# Reading a nanobody interface on a UPF0235 protein

The starting design is a nanobody (VHH) modelled against strands and a loop of UPF0235 protein BHW56_01470, from Alphaproteobacteria. Every structure and outcome here is computed, not measured in a lab.

Target sequence: MFYDTVAEGYVLRIRVTPNASKCGVSGTFSDSIGAVFLKISLISVPEKGKANQELIKYLAKTLHENKGSFSLLSGETDRCKKIFLQTAHSPETEEKLRQMEKMS

Starting nanobody: DVQLQESGGGLVQAGGSLRLSCAASGSTSDILVMGWWRQAPGKEREFVARIYAGGGTKLADSVKGRFTISIDSAENTLALQMNRLKPEDTAVYYCFAITYDKYWGQGTQVTVSS

Co-folded model of the target and the binder:
Amino acid sequence: MFYDTVAEGYVLRIRVTPNASKCGVSGTFSDSIGAVFLKISLISVPEKGKANQELIKYLAKTLHENKGSFSLLSGETDRCKKIFLQTAHSPETEEKLRQMEKMS
Amino acid sequence: DVQLQESGGGLVQAGGSLRLSCAASGSTSDILVMGWWRQAPGKEREFVARIYAGGGTKLADSVKGRFTISIDSAENTLALQMNRLKPEDTAVYYCFAITYDKYWGQGTQVTVSS
């Protein structure tokens, strides 16, 4: 799975593709050590911070969470990013996360 | 496991400053978030500040503009710089860390006298 349940929320592994024709989930990616990432296409150019802002906006809308609940943990300038979603654990949020893996 | 040890607490006059430190040891590479909570006598624990592995920070409204959170990655030491202290800042301050689990330090007493 592209997410892990941690204390106070979830860690999301995302691989972004900027300069896409549309924004959205485009599948999954596994790195060389087997870590699973959710692939997300973004319309924004790969300029400083624009792709990260679009990514957080997309995640917030899709998961029905506030943008302020998301924090970048790693990958500020990399395509592979880790994001912390600070929210109470709930079966509803976990179902939304699992459904995102199926959206491609 | 992560072990957390606070230091820097003490007695300070209102308007003064204090710097708390929290040394982390053990499985520190797994830390996603570090921060501070506080508990005043007869009150529930209250969030103070946190810093994320990516460098972002969040502070409680009651301390914004007065407190600053930072981390010395070379020493795995979390700091809380507390300026313009008020009597209502009197509390036991607890360091915390988030991995798959949540870890707490033992707490350090901060007392602000008028």

Numbering is sequential along each chain, not by an antibody scheme. In the binder's CDR1, Leu32 rests against target Val6 and Val11, and Val33 against Phe84. In CDR2, Arg50 forms a salt bridge with target Glu8 and a hydrogen bond with Gln86. Binder Tyr52 lies against target Ser71 and Phe84, while Gly54 hydrogen-bonds backbone to backbone with Leu73.

CDR3 meets the target loop: binder Ile98 contacts Ala7 and Glu8, Tyr100 touches Val6 and makes a backbone hydrogen bond with Ala7, and Lys102 pairs with Glu8.

Each step makes substitutions in the working design, the best so far, and is compared with it.

## Step 1: L32V and I98L

Is this variant predicted to improve on the working design?

Prediction: No, it is a step backward. Binder Leu32 shortens beside target Val6 and Val11, and Ile98 shifts its branch point beside Ala7 and Glu8. Both stay hydrophobic, yet no reliable pose emerges, and neither can be blamed alone.

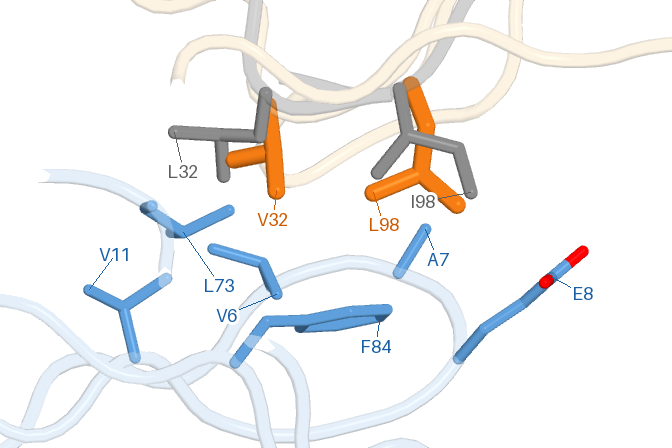
L32V and I98L near target Val6, Ala7, Glu8 and Val11, with old side chains gray, new ones orange and target residues blue. These views use one predicted model apiece and draw its polar contacts as dashes; a bond that most other predictions lack is treated as absent in the text.

## Step 2: I98L and D101N

Do these substitutions hurt predicted binding?

Prediction: Yes, it suffers. Binder Asp101, which only grazes target Ala7, loses its charge, and the placement becomes uncertain. I98L is common to both setbacks, making it a suspect in this background.

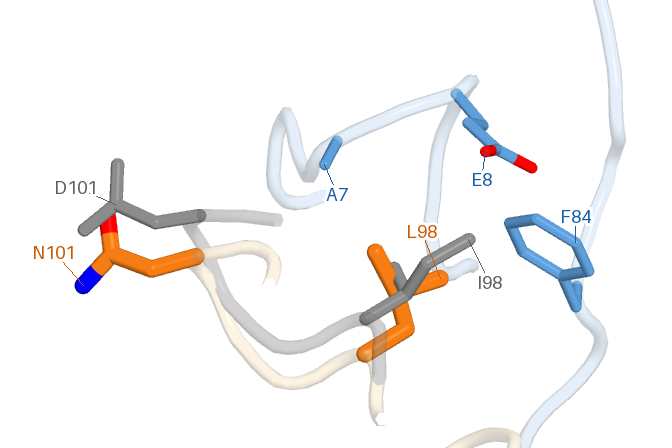
I98L and D101N with target Ala7, Glu8 and Phe84.

## Step 3: K58R

After K58R, does expected binding go down?

Prediction: No, it stays about level. Binder Lys58 in CDR2 has no lasting target contact, and arginine merely brushes target Gly68 and Gln86. Keeping the charge at this fringe position seems to change little, and lysine stays.

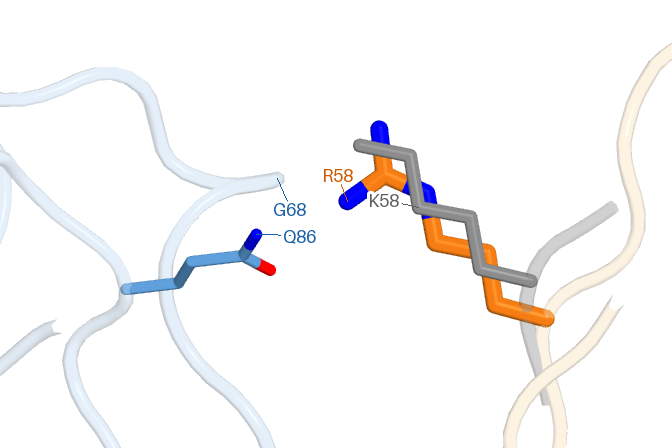
K58R with target Gly68 and Gln86.

## Step 4: V33T and T99P

Should this pair outperform the working design?

Prediction: No, it falls far behind, with no dependable pose. Threonine brings a hydroxyl where binder Val33 meets target Phe84. Proline removes a backbone NH and constrains CDR3 near target Val6 and Ala7. Either could be responsible.

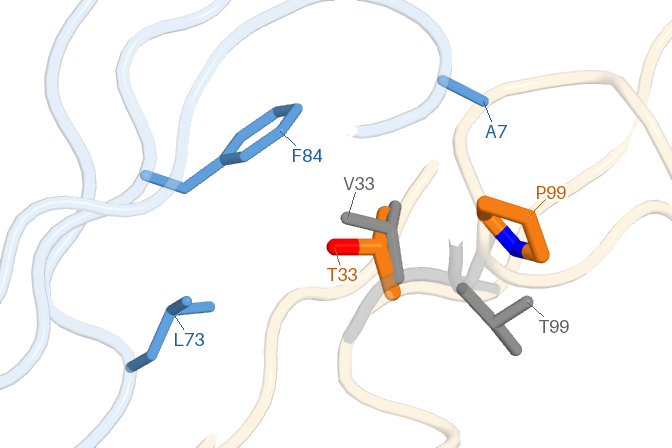
V33T and T99P laid onto the earlier design's pose, with target Ala7, Leu73 and Phe84.

## Step 5: Y52L and K102Y

Is this pair expected to harm binding?

Prediction: Yes, severely, and the model cannot settle on a pose. The binder gives up both the ring against target Ser71 and Phe84 and the positive charge paired with Glu8, so the costs cannot be separated.

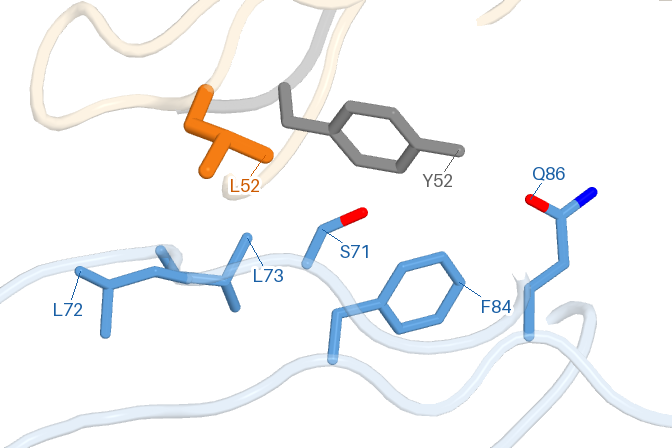
Y52L with target Ser71, Leu73 and Phe84.

## Step 6: Y52L and K102R

Does predicted binding drop with this combination?

Prediction: Yes, sharply. Arginine keeps the positive charge that suits target Glu8, but the pose is again unresolved. That points toward the loss of binder Tyr52.

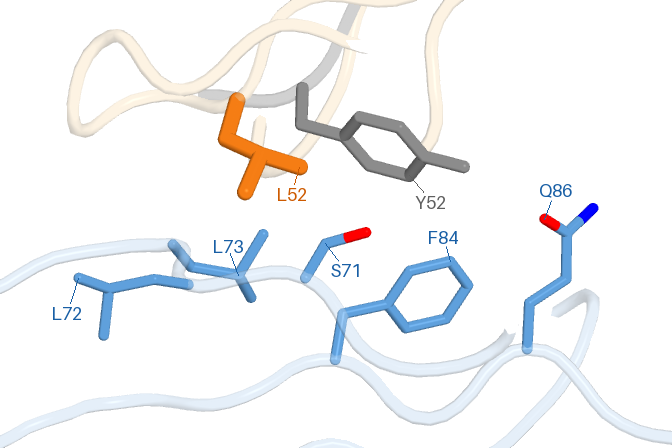
Y52L beside target Ser71, Phe84 and Gln86.

## Step 7: Y52L and G54T

Does the model favor this variant over the working design?

Prediction: No, it is far worse and has no trustworthy placement. Threonine may restrict the binder backbone where Gly54 bonds to target Leu73. Still, Y52L accompanies each of the last three large losses, suggesting that leucine cannot replace the flat ring.

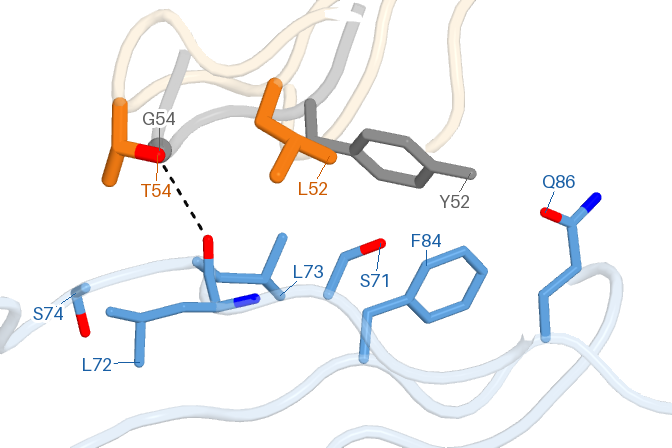
Y52L and G54T with target Ser71, Leu73 and Phe84.

## Step 8: L32V

Does L32V alone cost any predicted binding?

Prediction: No, it is essentially neutral and is not kept. Binder residue 32 moves from target Val6 and Val11 to Leu73 and Phe84, apparently trading one hydrophobic contact for a comparable one. This adds to the suspicion of I98L in step 1.

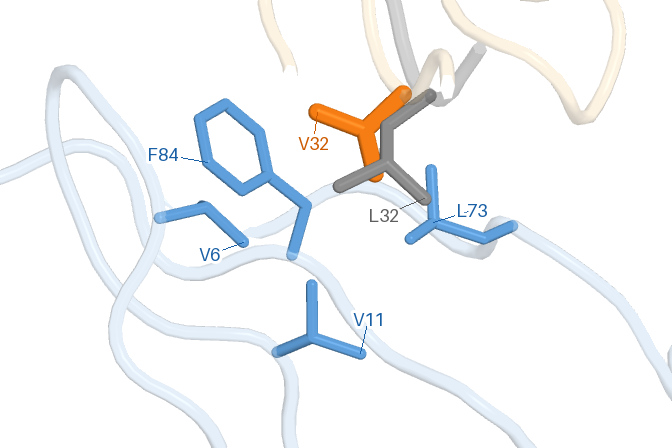
L32V with target Val6, Val11, Leu73 and Phe84.

## Step 9: L32V and V33Y

After these substitutions, does modelled binding decline?

Prediction: No, it rises, and this becomes the working design. Binder Tyr33 keeps the contact with target Phe84 and also reaches Glu8, lying against it and forming a hydrogen bond. Val32 touches target Val6, Leu73 and Phe84. Binder Ala53 gains contact with Leu73, while Tyr100 loses its backbone bond to Ala7.

Since L32V alone is neutral, tyrosine probably drives the gain, perhaps helped by its smaller neighbor. Its ring and hydroxyl suit a site with both aromatic and acidic partners.

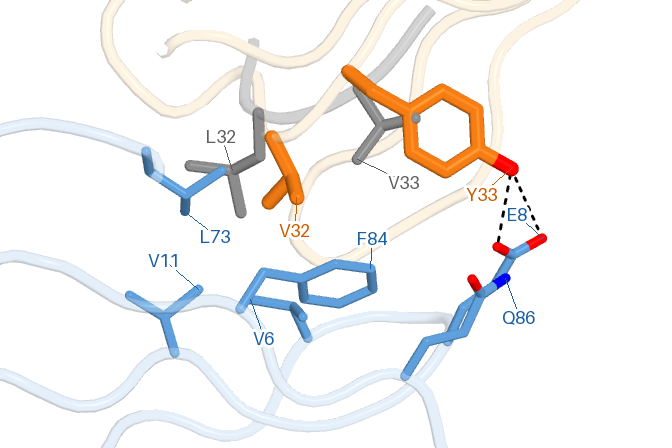
L32V and V33Y with target Val6, Glu8, Leu73 and Phe84.

## Step 10: Y52I

Is Y52I a predicted improvement?

Prediction: No, it is a setback. Binder Tyr52 now spans target Ser71, Leu73 and Phe84. Isoleucine keeps the first two but misses Phe84, and binder Ala53 loses Leu73. Hydrophobicity alone seems insufficient without the ring's reach.

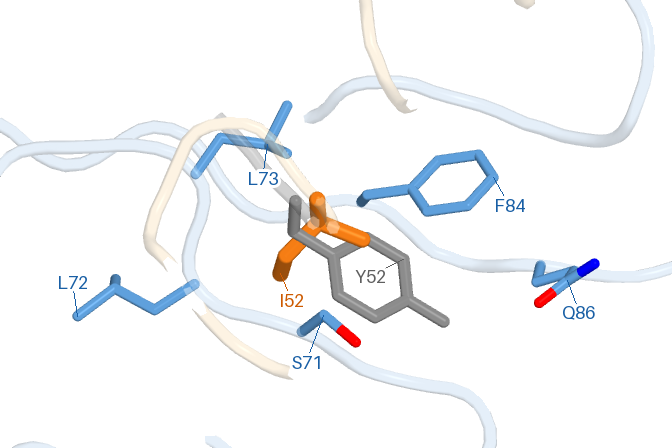
Y52I with target Ser71, Leu73 and Phe84.

## Step 11: Y33V and Y100F

Would these substitutions hurt binding in the model?

Prediction: Yes, binding suffers. Binder Val33 retains target Phe84 but loses Glu8, and Val32 slips off Val6 and Phe84. Phe100's backbone bond to target Ala7 and Arg50's restored salt bridge with Glu8 evidently do not compensate. This fits a useful role for Tyr33, though Y100F is not tested separately.

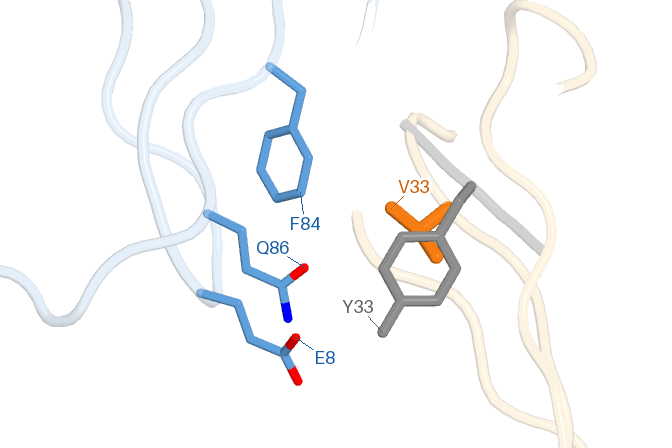
Y33V with target Glu8, Phe84 and Gln86.

## Step 12: Y100K

Does expected binding go down after Y100K?

Prediction: No, it goes up, and binder Lys100 joins the working design. Tyrosine and lysine both only skim target Thr5, Val6 and Ala7, so the contacts do not explain the gain.

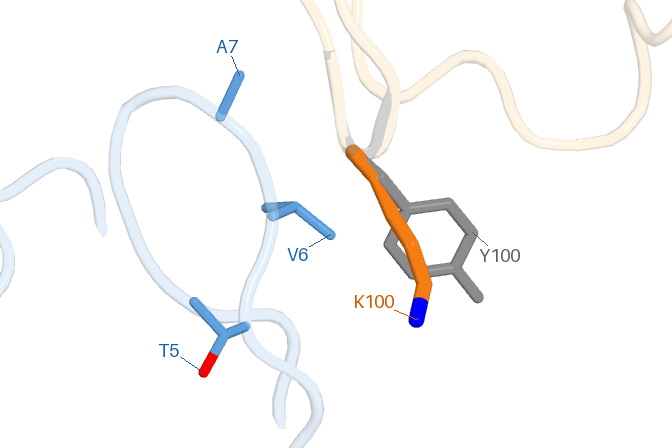
Y100K with target Thr5, Val6 and Ala7.

## Step 13: T99V

Is T99V expected to beat the working design?

Prediction: No, it is much worse. Binder Thr99 now has a backbone hydrogen bond with target Ala7, which disappears with valine. Binder Val32 also loses target Val6, Tyr33 its packing against Glu8, and Ile98 its contact with Phe84, although Lys102 gains a salt bridge with Glu8.

Valine is nearly threonine's shape, so the missing hydroxyl may help hold CDR3 in position. Proline in step 4 lacks it too.

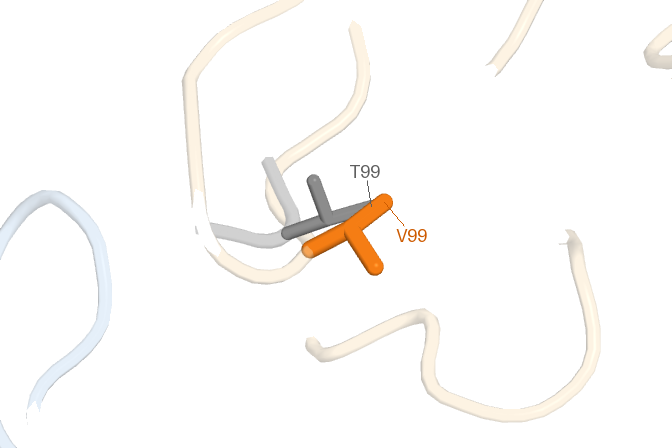
T99V, with no target residue close enough to be drawn.

## Step 14: Y52Q and G54N

Does this pair damage predicted binding?

Prediction: Yes, badly, leaving no credible pose. A flexible amide replaces the binder's ring over target Ser71, Leu73 and Phe84, while asparagine adds bulk at the backbone bond to Leu73. Either may disturb CDR2's fit.

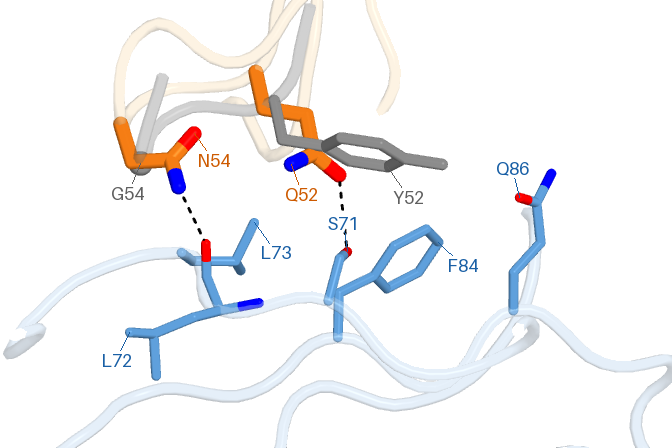
Y52Q and G54N with target Ser71, Leu73 and Phe84.

## Step 15: R50K and Y52R

Does computed binding fall with these substitutions?

Prediction: Yes, steeply, and the placement is uncertain. Lysine could still donate binder Arg50's hydrogen bond to target Gln86. Arginine at 52, charged and facing hydrophobic target Leu73 and Phe84, is the likelier problem.

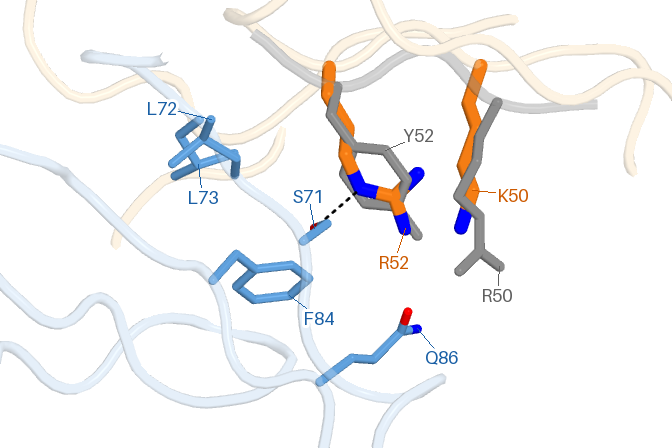
R50K and Y52R with target Leu73, Phe84 and Gln86.

## Step 16: V32D and Y52Q

Is this variant predicted to do better?

Prediction: No, it does far worse and finds no convincing pose. Binder Val32 and Tyr52 both cover target Leu73 and Phe84. An acid and an amide would be costly to bury there, though their shares of the loss are unknown.

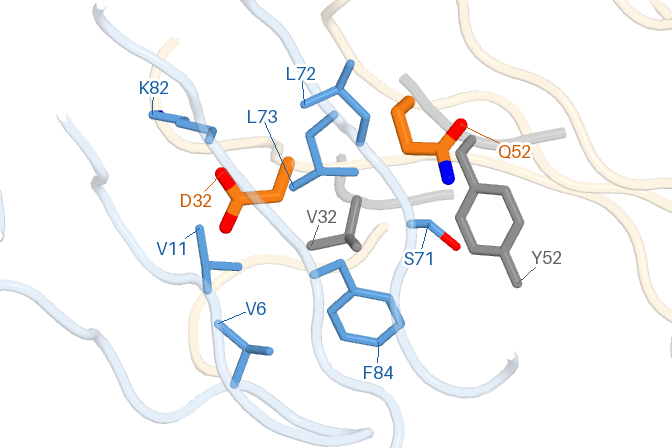
V32D and Y52Q with target Val6, Leu73 and Phe84.

## Step 17: R50K and I98L

Are these substitutions expected to weaken binding?

Prediction: No, they help, and both enter the working design. Binder Lys50 keeps the hydrogen bond to target Gln86, and Leu98 keeps isoleucine's contacts with Ala7, Glu8 and Phe84. Binder Lys102 gains contact with Ala7, while Lys58 loses a hydrogen bond to the backbone of target Gly68.

These small shifts do not clearly explain the gain, and neither substitution is isolated. Both appear earlier in poorer variants, so their effects may depend on their surroundings.

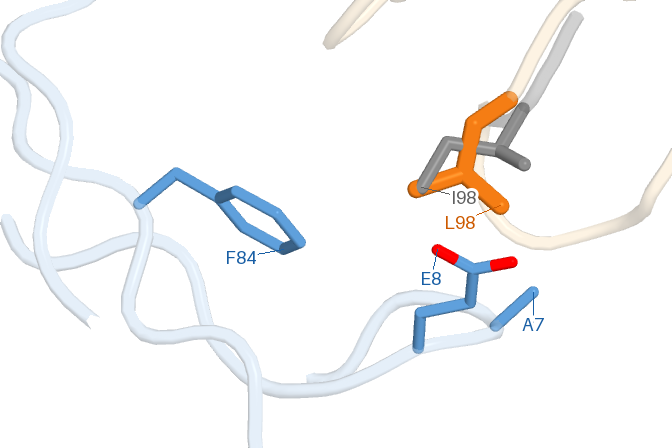
I98L with target Ala7, Glu8 and Phe84.

## Step 18: Y52E and G54Y

After these substitutions, does predicted binding go down?

Prediction: Yes, by a wide margin. Binder Glu52 hydrogen-bonds to target Ser71 but gives up tyrosine's packing across Ser71, Leu73 and Phe84. Tyr54 leans on target Leu73 without glycine's backbone bond. The new contacts seem poor replacements for the old.

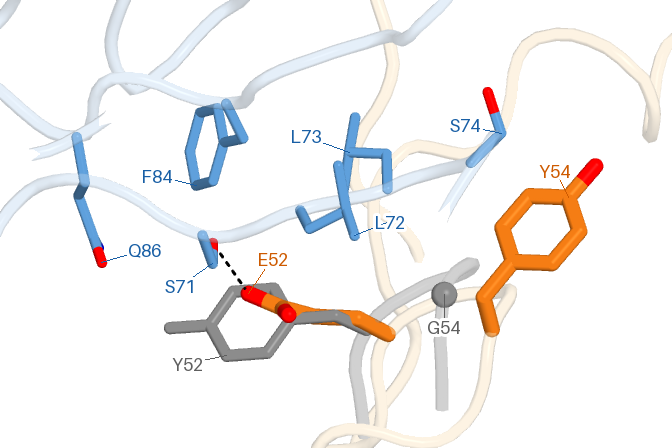
Y52E and G54Y with target Ser71, Leu73 and Phe84.

## What this target wants

The best design comes from step 17 and carries L32V, V33Y, R50K, I98L and Y100K. It is predicted to bind far better than the start, with a confidently modelled interface.

Final nanobody: DVQLQESGGGLVQAGGSLRLSCAASGSTSDIVYMGWWRQAPGKEREFVAKIYAGGGTKLADSVKGRFTISIDSAENTLALQMNRLKPEDTAVYYCFALTKDKYWGQGTQVTVSS

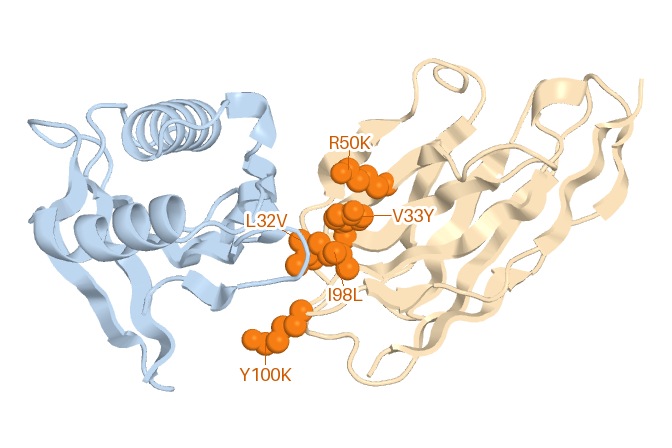
The whole final complex, with the target pale blue, the binder pale orange and side chains that differ from the start as orange spheres.

The predictions favor hydrophobic cover over target Leu73 and Phe84, shared among binder Val32, Tyr33, Tyr52, Ala53 and Leu98. They favor tyrosine at 52 for its breadth and at 33 for also hydrogen-bonding to target Glu8. At 32, 50 and 98, conservative swaps depend on context, with binder Lys50 preserving the bond to target Gln86.

Backbone hydrogen bonds secure both sides of this patch: binder Gly54 to target Leu73, and Thr99 and Lys100 to Ala7 in the final model. Binder Lys102 lies against target Ala7 and Glu8.

The predictions argue against replacing binder Tyr52 or Thr99. More tentatively, since these changes only come in pairs, they disfavor adding a side chain at Gly54 or putting charge against the target's hydrophobic patch.